Mutating an antibody Fv against a Bacteroidota stress responsive protein

The target is a stress responsive protein from Bacteroidota: MIRHIVMFKLKQEYSAEEKAKYAAEIKEKLVMLPAKIPVIKKYEVGLDVLQTDRSYDIVLIAEFEDIKALDKYTVHPDHQEAVVLIRKHRNEIAVLDYKF

Starting Fv (H: heavy, L: light, each numbered sequentially; unprefixed residues are the target's): VH: EVQLQESGPSLVKPSQTLSLTCSVTGDSSNFYYWSWIRKFPGNKLEYMGYILYSGAAVYHPSLKSRISITRDTSKNQHYLQLSSVTTEDTATYYCANDQGDYWGEGTLVTVSA VL: DIVLTQSPATLSVTPGDSVSLSCRASQSTKAYIHWYQQKSHESPRLLIKYDNELQSGIPSRFSGSGSGTDFTLSINSVETEDFGMYFCQQDTGFPFTFGGGTKLEIK

Folding the sequences together gives this model.
């Protein structure tokens, strides 16, 4: 099994209201993917609640059978559609993938 | 600050494999993927494909049987290989990042007997 | 594939004229159109992302508009440095595609 963890920071120039709006839009796009992408075993999207200088804004935690399944997810057209929205609004990304 | 630069042969014979390197300098840690794009004579642009930070590659369907995009993260380089070239592959080849705000200078590759 | 059709193919103008360049998508995209400028002997330069977001360092005389299938790049009061090729691009529906381009040239 592979656990895929991704965190995004939204653009710094966004107001708090804009960050909340765009984070909700991104979350909505992402949570629709498990129904469209069969290789997803588990899928969670969370929005940050503390909003400190150290905080990211959005986290994705997903599980796949193996790296081949993760690759199928990564290149899937529905995932790419969500990535366009994320890339529009994100300033930073951090990624961790590990076996368990 | 970030710079991309294409390198490779400028002349390739028909049926051979075209091989290009894109070298990236500066802080590219925020790039999601790296692209190869070509411009034909007559100013037509074609998005050939890209390689994700994970190493997964996505190819234009018309090129899928003969294209390969790979990456060496330790050298911060990515590579284009296009097999079985014809004169119709004569173009200026560019590498670019995912956002499209960084492009290499481009390299003209001529396919000729 | 999403085909982007740019018109006109060539636009001849005098500096100071205001112009509009058209990009039409073959189907309604849920996606955005991006605009590039390419001058002779240069790489493409990103002007506008996401239909209407002017990029850093791009003069405010450039603007983007449109939705659905019809998109426009506007240049208010063309300057001599603006002559060259202009391309629209979409990157939501793979394969990603470019328009055929519009050449902006001096009259």

All structures and binding effects here are computed predictions, not measurements.

Variant 1. L:I33Y+L:F96Y changes CDR-L1 and CDR-L3 residues that have no consistent target contact. Predicted binding is about the same, so the starting Fv remains the current lead. L:Y33 stays off the target and L:Y96 only grazes Q80, probably too little to matter.

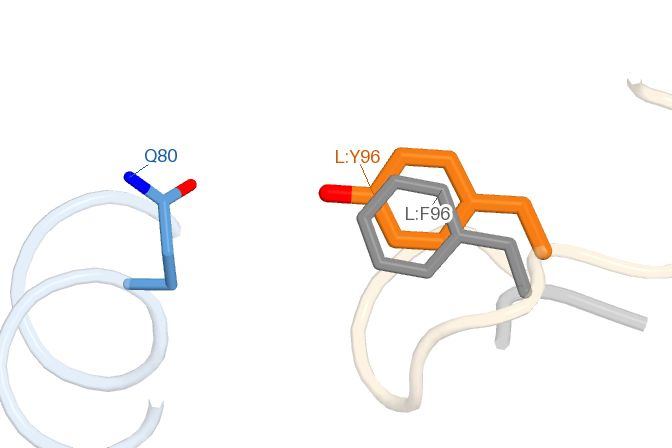
L:F96Y beside Q80, with the old side chain gray, the new one orange and target residues blue. Here and below, any dashes link polar atoms that lie close in one sampled model; only those that persist from model to model count as bonds in the text.

Variant 2. L:K30S+L:Y32W replaces a lysine that brushes E81 and a tyrosine resting on helix residues V84 and K88. Predicted affinity falls sharply. No reliable bound arrangement emerges, so contacts cannot tell us why, though tryptophan may be too bulky here.

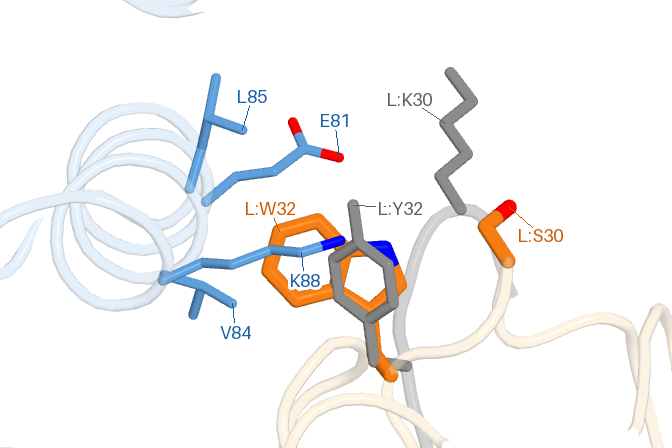
L:Y32W and L:K30S with target E81, V84, L85 and K88.

Variant 3. H:S29R+L:A31G alters CDR-H1 and CDR-L1 residues that do not steadily touch the target. The pair is expected to help and becomes the current lead. H:R29 just reaches I93 and L:G31 makes no lasting contact, which leaves the gain largely unexplained.

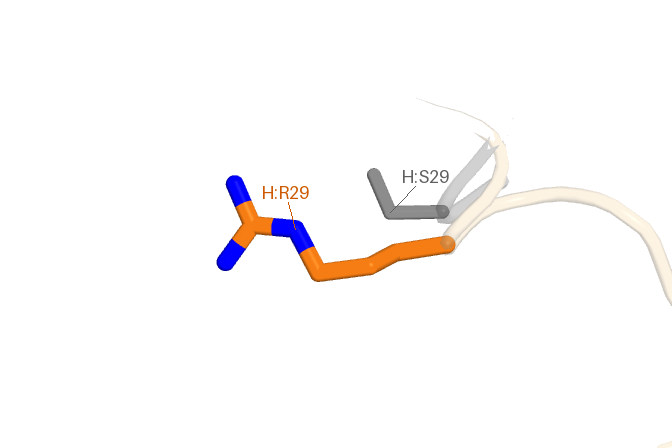
H:S29R, with no target residue near enough to draw.

Variant 4. H:L52F+L:D91E enlarges a CDR-H2 leucine lying against T74 and lengthens the CDR-L3 acid paired with R87. Predicted binding is much stronger, and both mutations are carried forward. Each keeps its partner, while H:Y33 gains a hydrogen bond to R87 and H:Y32 shifts from R87 to I93. The H:D98 salt bridge to R87 and L:Y32 packing against K88 are lost. The ring may cover T74 better, or the longer acid may hold R87 more favorably; their contributions cannot be separated.

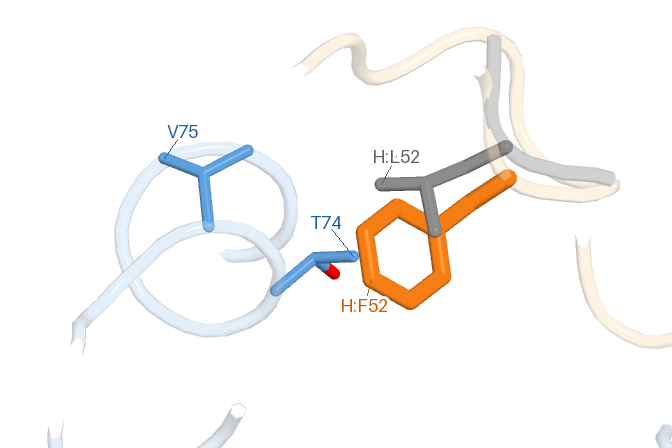
H:L52F beside target T74 and V75.

Variant 5. H:Y50G+H:S54K removes a tyrosine hydrogen-bonded to Q80 and replaces a serine that skims D71 and T74. Predicted affinity falls far below the current lead's. H:K54 hydrogen-bonds to target H4 and T74 and lies against target L70, but H:G50 loses contact and H:Y53 loses its bond to D97. Those losses, perhaps with added flexibility from glycine, seem to outweigh the new contacts.

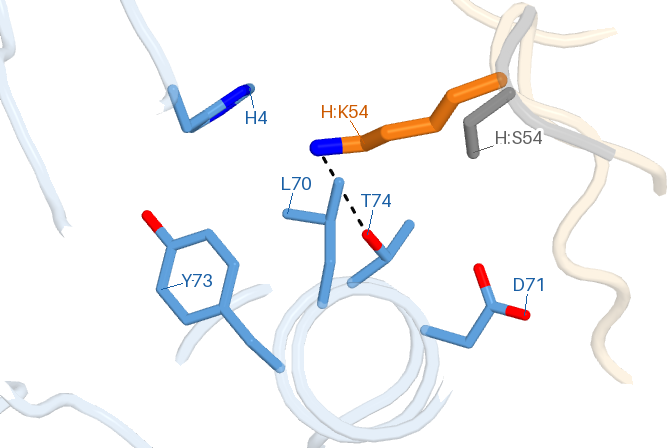
H:S54K among target H4, L70, D71, Y73 and T74.

Variant 6. H:Y53R+H:V58K+L:G31E puts charges in place of a tyrosine that covers V95 and bonds to D97, a valine against V75 and Q80, and a glycine grazing K88. This is expected to hurt badly. H:K58 hydrogen-bonds to the V75 backbone, but H:R53 and L:E31 find no steady partner. Losing the ring on the target's strand is a plausible cause, and nearby opposite charges evidently do not guarantee salt bridges.

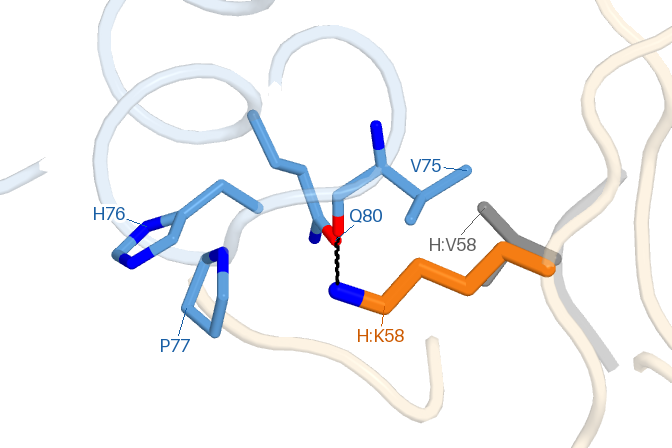
H:V58K with target V75, H76, P77 and Q80.

Variant 7. H:F52H+L:E91I changes the ring on T74 and the acid paired with R87. Predicted binding is much weaker. H:H52 still meets T74, but L:I91 merely brushes V84, and H:Y33 lets go of R87. Although H:D98 picks up that arginine, it probably cannot substitute for the light-chain carboxylate.

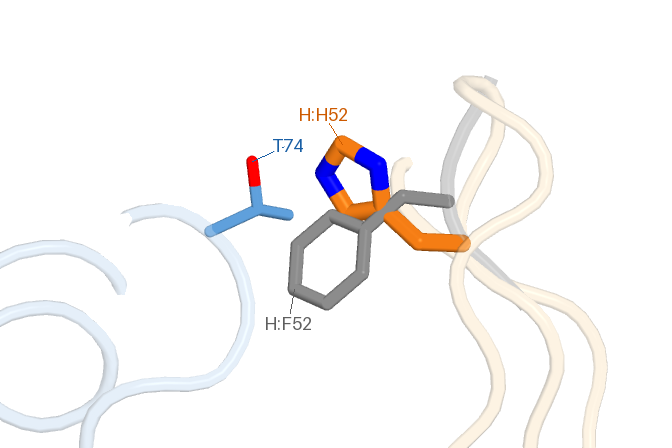
H:F52H next to target T74.

Variant 8. H:R29M+L:Y32V swaps an arginine at the edge of I93 and the tyrosine on V84. A large fall in predicted affinity follows. Both replacements keep those contacts, and L:K30 even gains a salt bridge to E81, but the H:Y53 bond to D97 disappears. Valine may support the helix less well than a ring, subtly shifting the Fv.

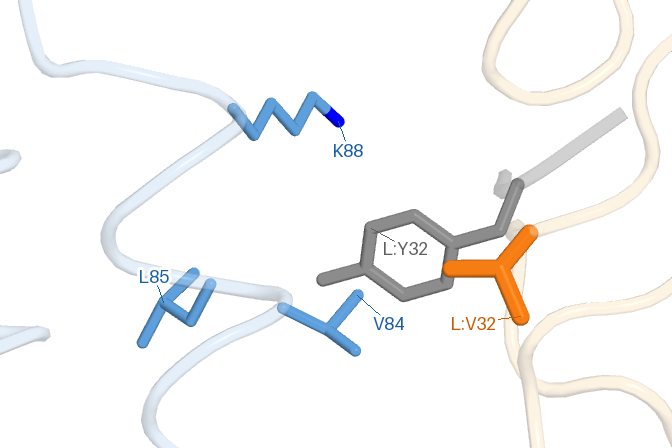
L:Y32V with target V84, L85 and K88.

Variant 9. H:Y32D+H:F52Y+H:Q99E changes the tyrosine against V83 and I93, the ring on T74, and a glutamine bonded to the R87 backbone. Predicted binding is weaker. H:D32 forms a salt bridge with R90 and H:E99 with R87, while H:Y52 stays on T74. The new charge pairs apparently fail to repay the lost nonpolar packing and the H:Y53 bond to D97, which also goes.

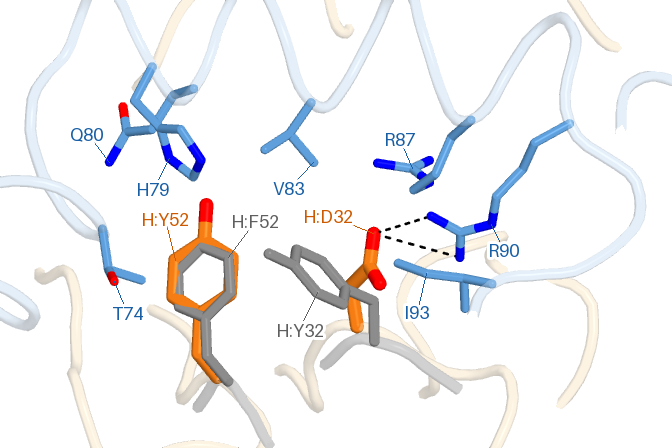
H:Y32D and H:F52Y with target residues including T74, V83, R90 and I93.

Variant 10. H:Y32K+L:E91I replaces the ring on V83 and I93 along with the glutamate holding R87. Predicted affinity falls steeply. The complex cannot be modelled with confidence. Adding a positive charge near R87 and R90 while removing an acid is likely a poor electrostatic match.

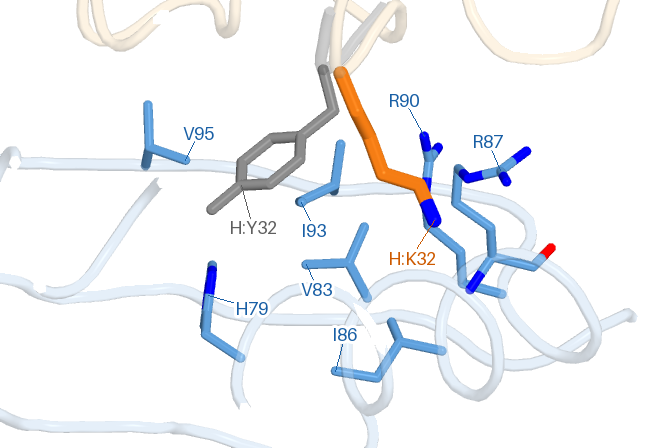
H:Y32K laid onto the current lead's pose, near target V83, R87, R90 and I93.

Variant 11. H:Y50R+H:Y53Q exchanges the CDR-H2 tyrosines, the first bonded to Q80 and the second engaging V95 and D97. The combination is expected to hurt considerably. H:R50 preserves a hydrogen bond to Q80, whereas H:Q53 disengages. As in variant 6, losing the strand contact is a reasonable suspect.

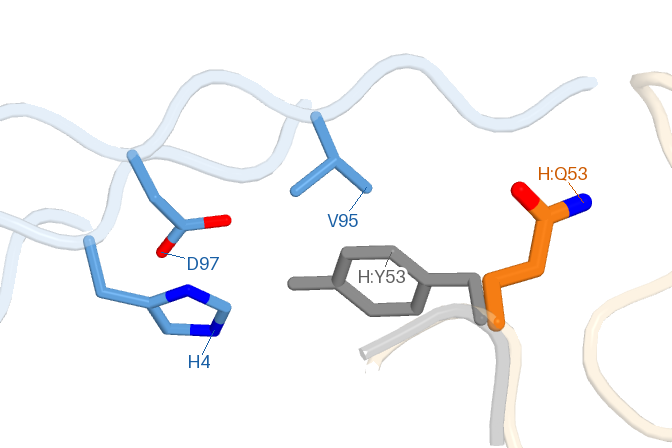
H:Y53Q with target H4, V95 and D97.

Variant 12. H:Y33A+H:F52N+H:V58H alters the tyrosine that lies against and bonds to R87, the ring on T74, and the valine on V75 and Q80. Binding is predicted to be far weaker. H:H58 keeps its packing and adds a bond to Q80, but H:A33 and H:N52 lose touch. Bonds from H:N30 to I93 and H:Y53 to D97 also vanish, suggesting a broadly loosened heavy chain.

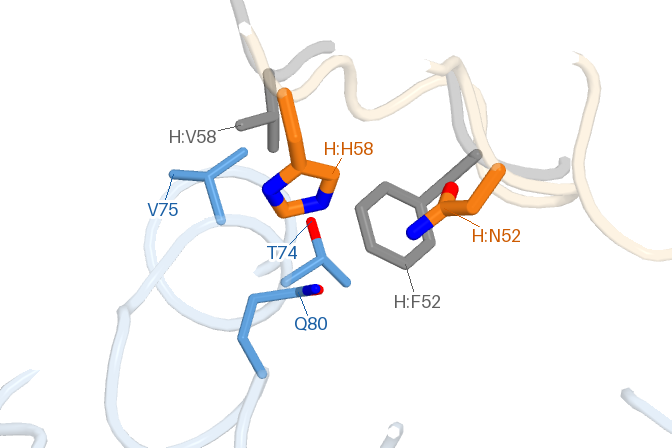
H:V58H and H:F52N with target T74, V75 and Q80.

Variant 13. H:Y32F+H:Y50H+H:Y53F replaces the tyrosines at V83 and I93, at Q80, and at V95 and D97, respectively. Predicted affinity falls. H:F32 packs more widely, adding I86, R87 and R90, and H:F53 covers I93 and V95. However, H:H50 hardly reaches Q80 and H:F53 cannot bond to D97, so extra packing seems a poor trade for those hydroxyl bonds.

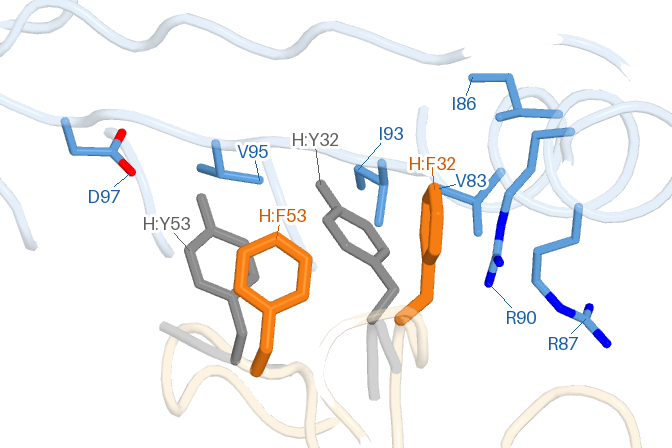
H:Y32F and H:Y53F with target residues including V83, I93, V95 and D97.

Variant 14. H:Y32R+H:Y33R substitutes the neighboring tyrosines, one on V83 and I93 and the other on R87. This is expected to hurt severely. No dependable binding geometry is found, possibly because the arginines repel R87 and R90.

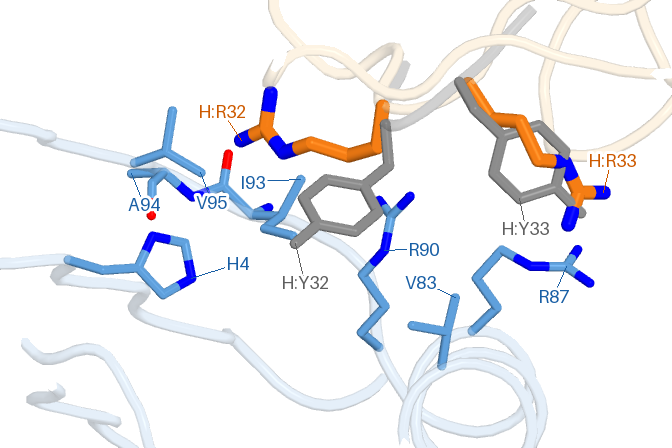
H:Y32R and H:Y33R laid onto the current lead's pose, near target V83, R87, R90 and I93.

Variant 15. H:N30P+H:S54Y changes an asparagine that rests on E92 and bonds to R90 and the I93 backbone, plus the serine skimming D71 and T74. Predicted binding weakens greatly. H:Y54 packs against target H4, L70 and T74 and bonds to T74, while H:P30 retains only its backbone bond to R90. Proline cannot donate a hydrogen bond, which may cost the loop its hold on the strand.

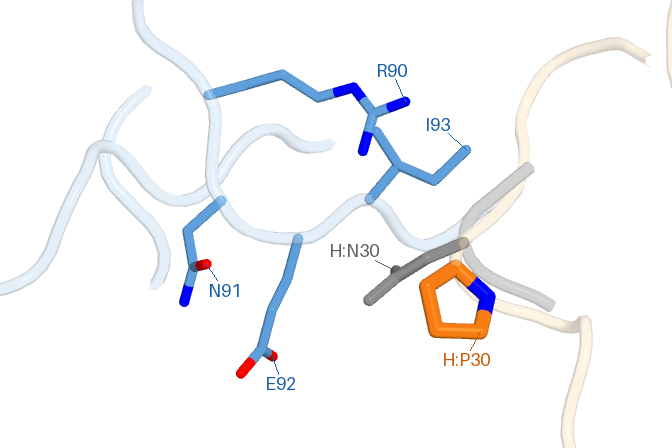
H:N30P alongside target R90, N91, E92 and I93.

Variant 16. H:Y33T+L:T29G+L:T92S shrinks the tyrosine on R87 and two threonines with no consistent target contact. Predicted affinity rises, making this the current lead. H:T33 only grazes R87, and the light-chain replacements stay off the target. H:F52 now reaches target H79, H:Q99 lies against R87, and L:K49 no longer sits close to that like charge, although H:A56 leaves D71. Smaller side chains may let the interface settle better, but no single mutation can be credited.

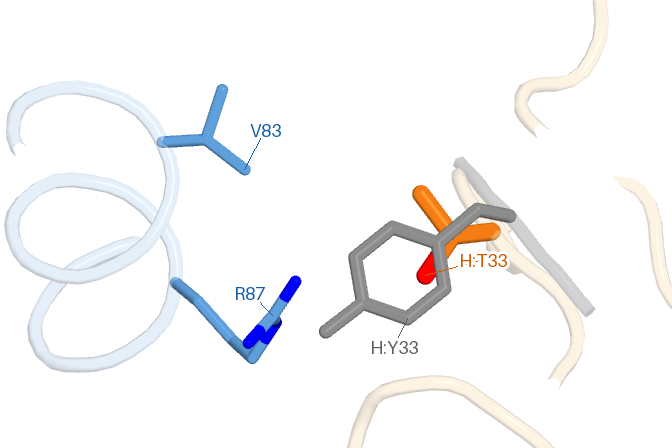
H:Y33T beside target V83 and R87.

Variant 17. H:Y32W+H:F52Q+L:G31M replaces the tyrosine on I93, the ring on target T74 and H79, and the glycine near K88. Predicted affinity falls a long way. H:W32 spreads over F8, V83, R90 and I93, H:Q52 bonds to the T74 backbone, and L:M31 has no stable partner. The H:N30 bond to I93 and H:Y53 bond to D97 are lost, so the bulky indole or the missing phenyl ring may displace the heavy-chain loops.

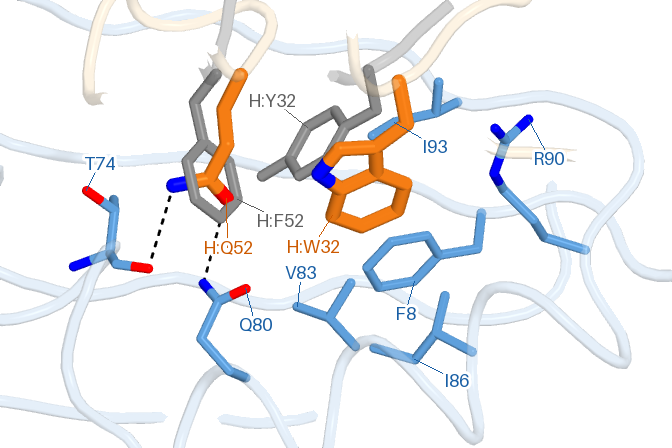
H:Y32W and H:F52Q with target residues including F8, T74, V83 and I93.

The best design overall is variant 16, carrying H:S29R+H:Y33T+H:L52F+L:T29G+L:A31G+L:D91E+L:T92S. Its interface is confidently modelled, and its predicted binding is much stronger than the starting Fv's.

Final sequence: VH: EVQLQESGPSLVKPSQTLSLTCSVTGDSRNFYTWSWIRKFPGNKLEYMGYIFYSGAAVYHPSLKSRISITRDTSKNQHYLQLSSVTTEDTATYYCANDQGDYWGEGTLVTVSA VL: DIVLTQSPATLSVTPGDSVSLSCRASQSGKGYIHWYQQKSHESPRLLIKYDNELQSGIPSRFSGSGSGTDFTLSINSVETEDFGMYFCQQESGFPFTFGGGTKLEIK

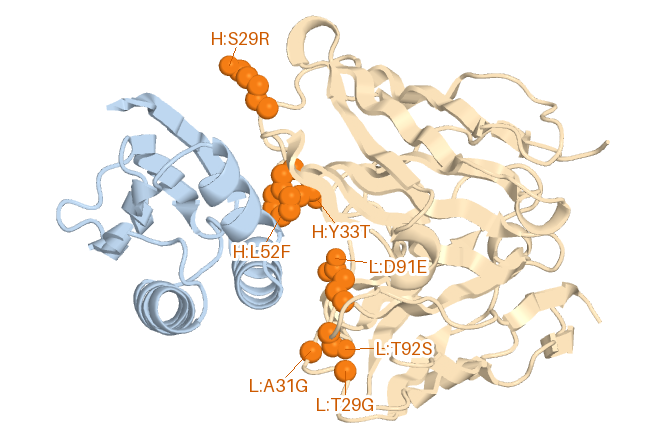
The final complex, with the target pale blue, the binder pale orange and side chains that differ from the start as orange spheres.

The predictions favor a binder that spans the target's helical surface and neighboring strand. Around the basic patch, they favor glutamate at L:91 for R87, supported by H:Q99 on that residue's backbone, with H:D98 pairing with R90 and L:E53 with K11. Along the helices, they favor nonpolar or aromatic packing: H:F52 on target T74 and H79, H:V58 on V75, L:Y32 on V84 and L:Y50 on K88, plus the H:Y50 hydrogen bond to Q80. On the strand, they favor H:N30 bonding to the I93 backbone, H:Y32 resting on I93, and H:Y53 offering a ring to V95 and a hydroxyl to D97. H:33 can be as small as threonine.

Because the mutations came in groups, advice on single positions is inference. Still, the predictions argue against charges at H:32, a nonpolar residue at L:91, polar replacements for H:F52, proline at H:30, and giving up the tyrosines at H:50, H:53 or L:32, even when new contacts appear elsewhere.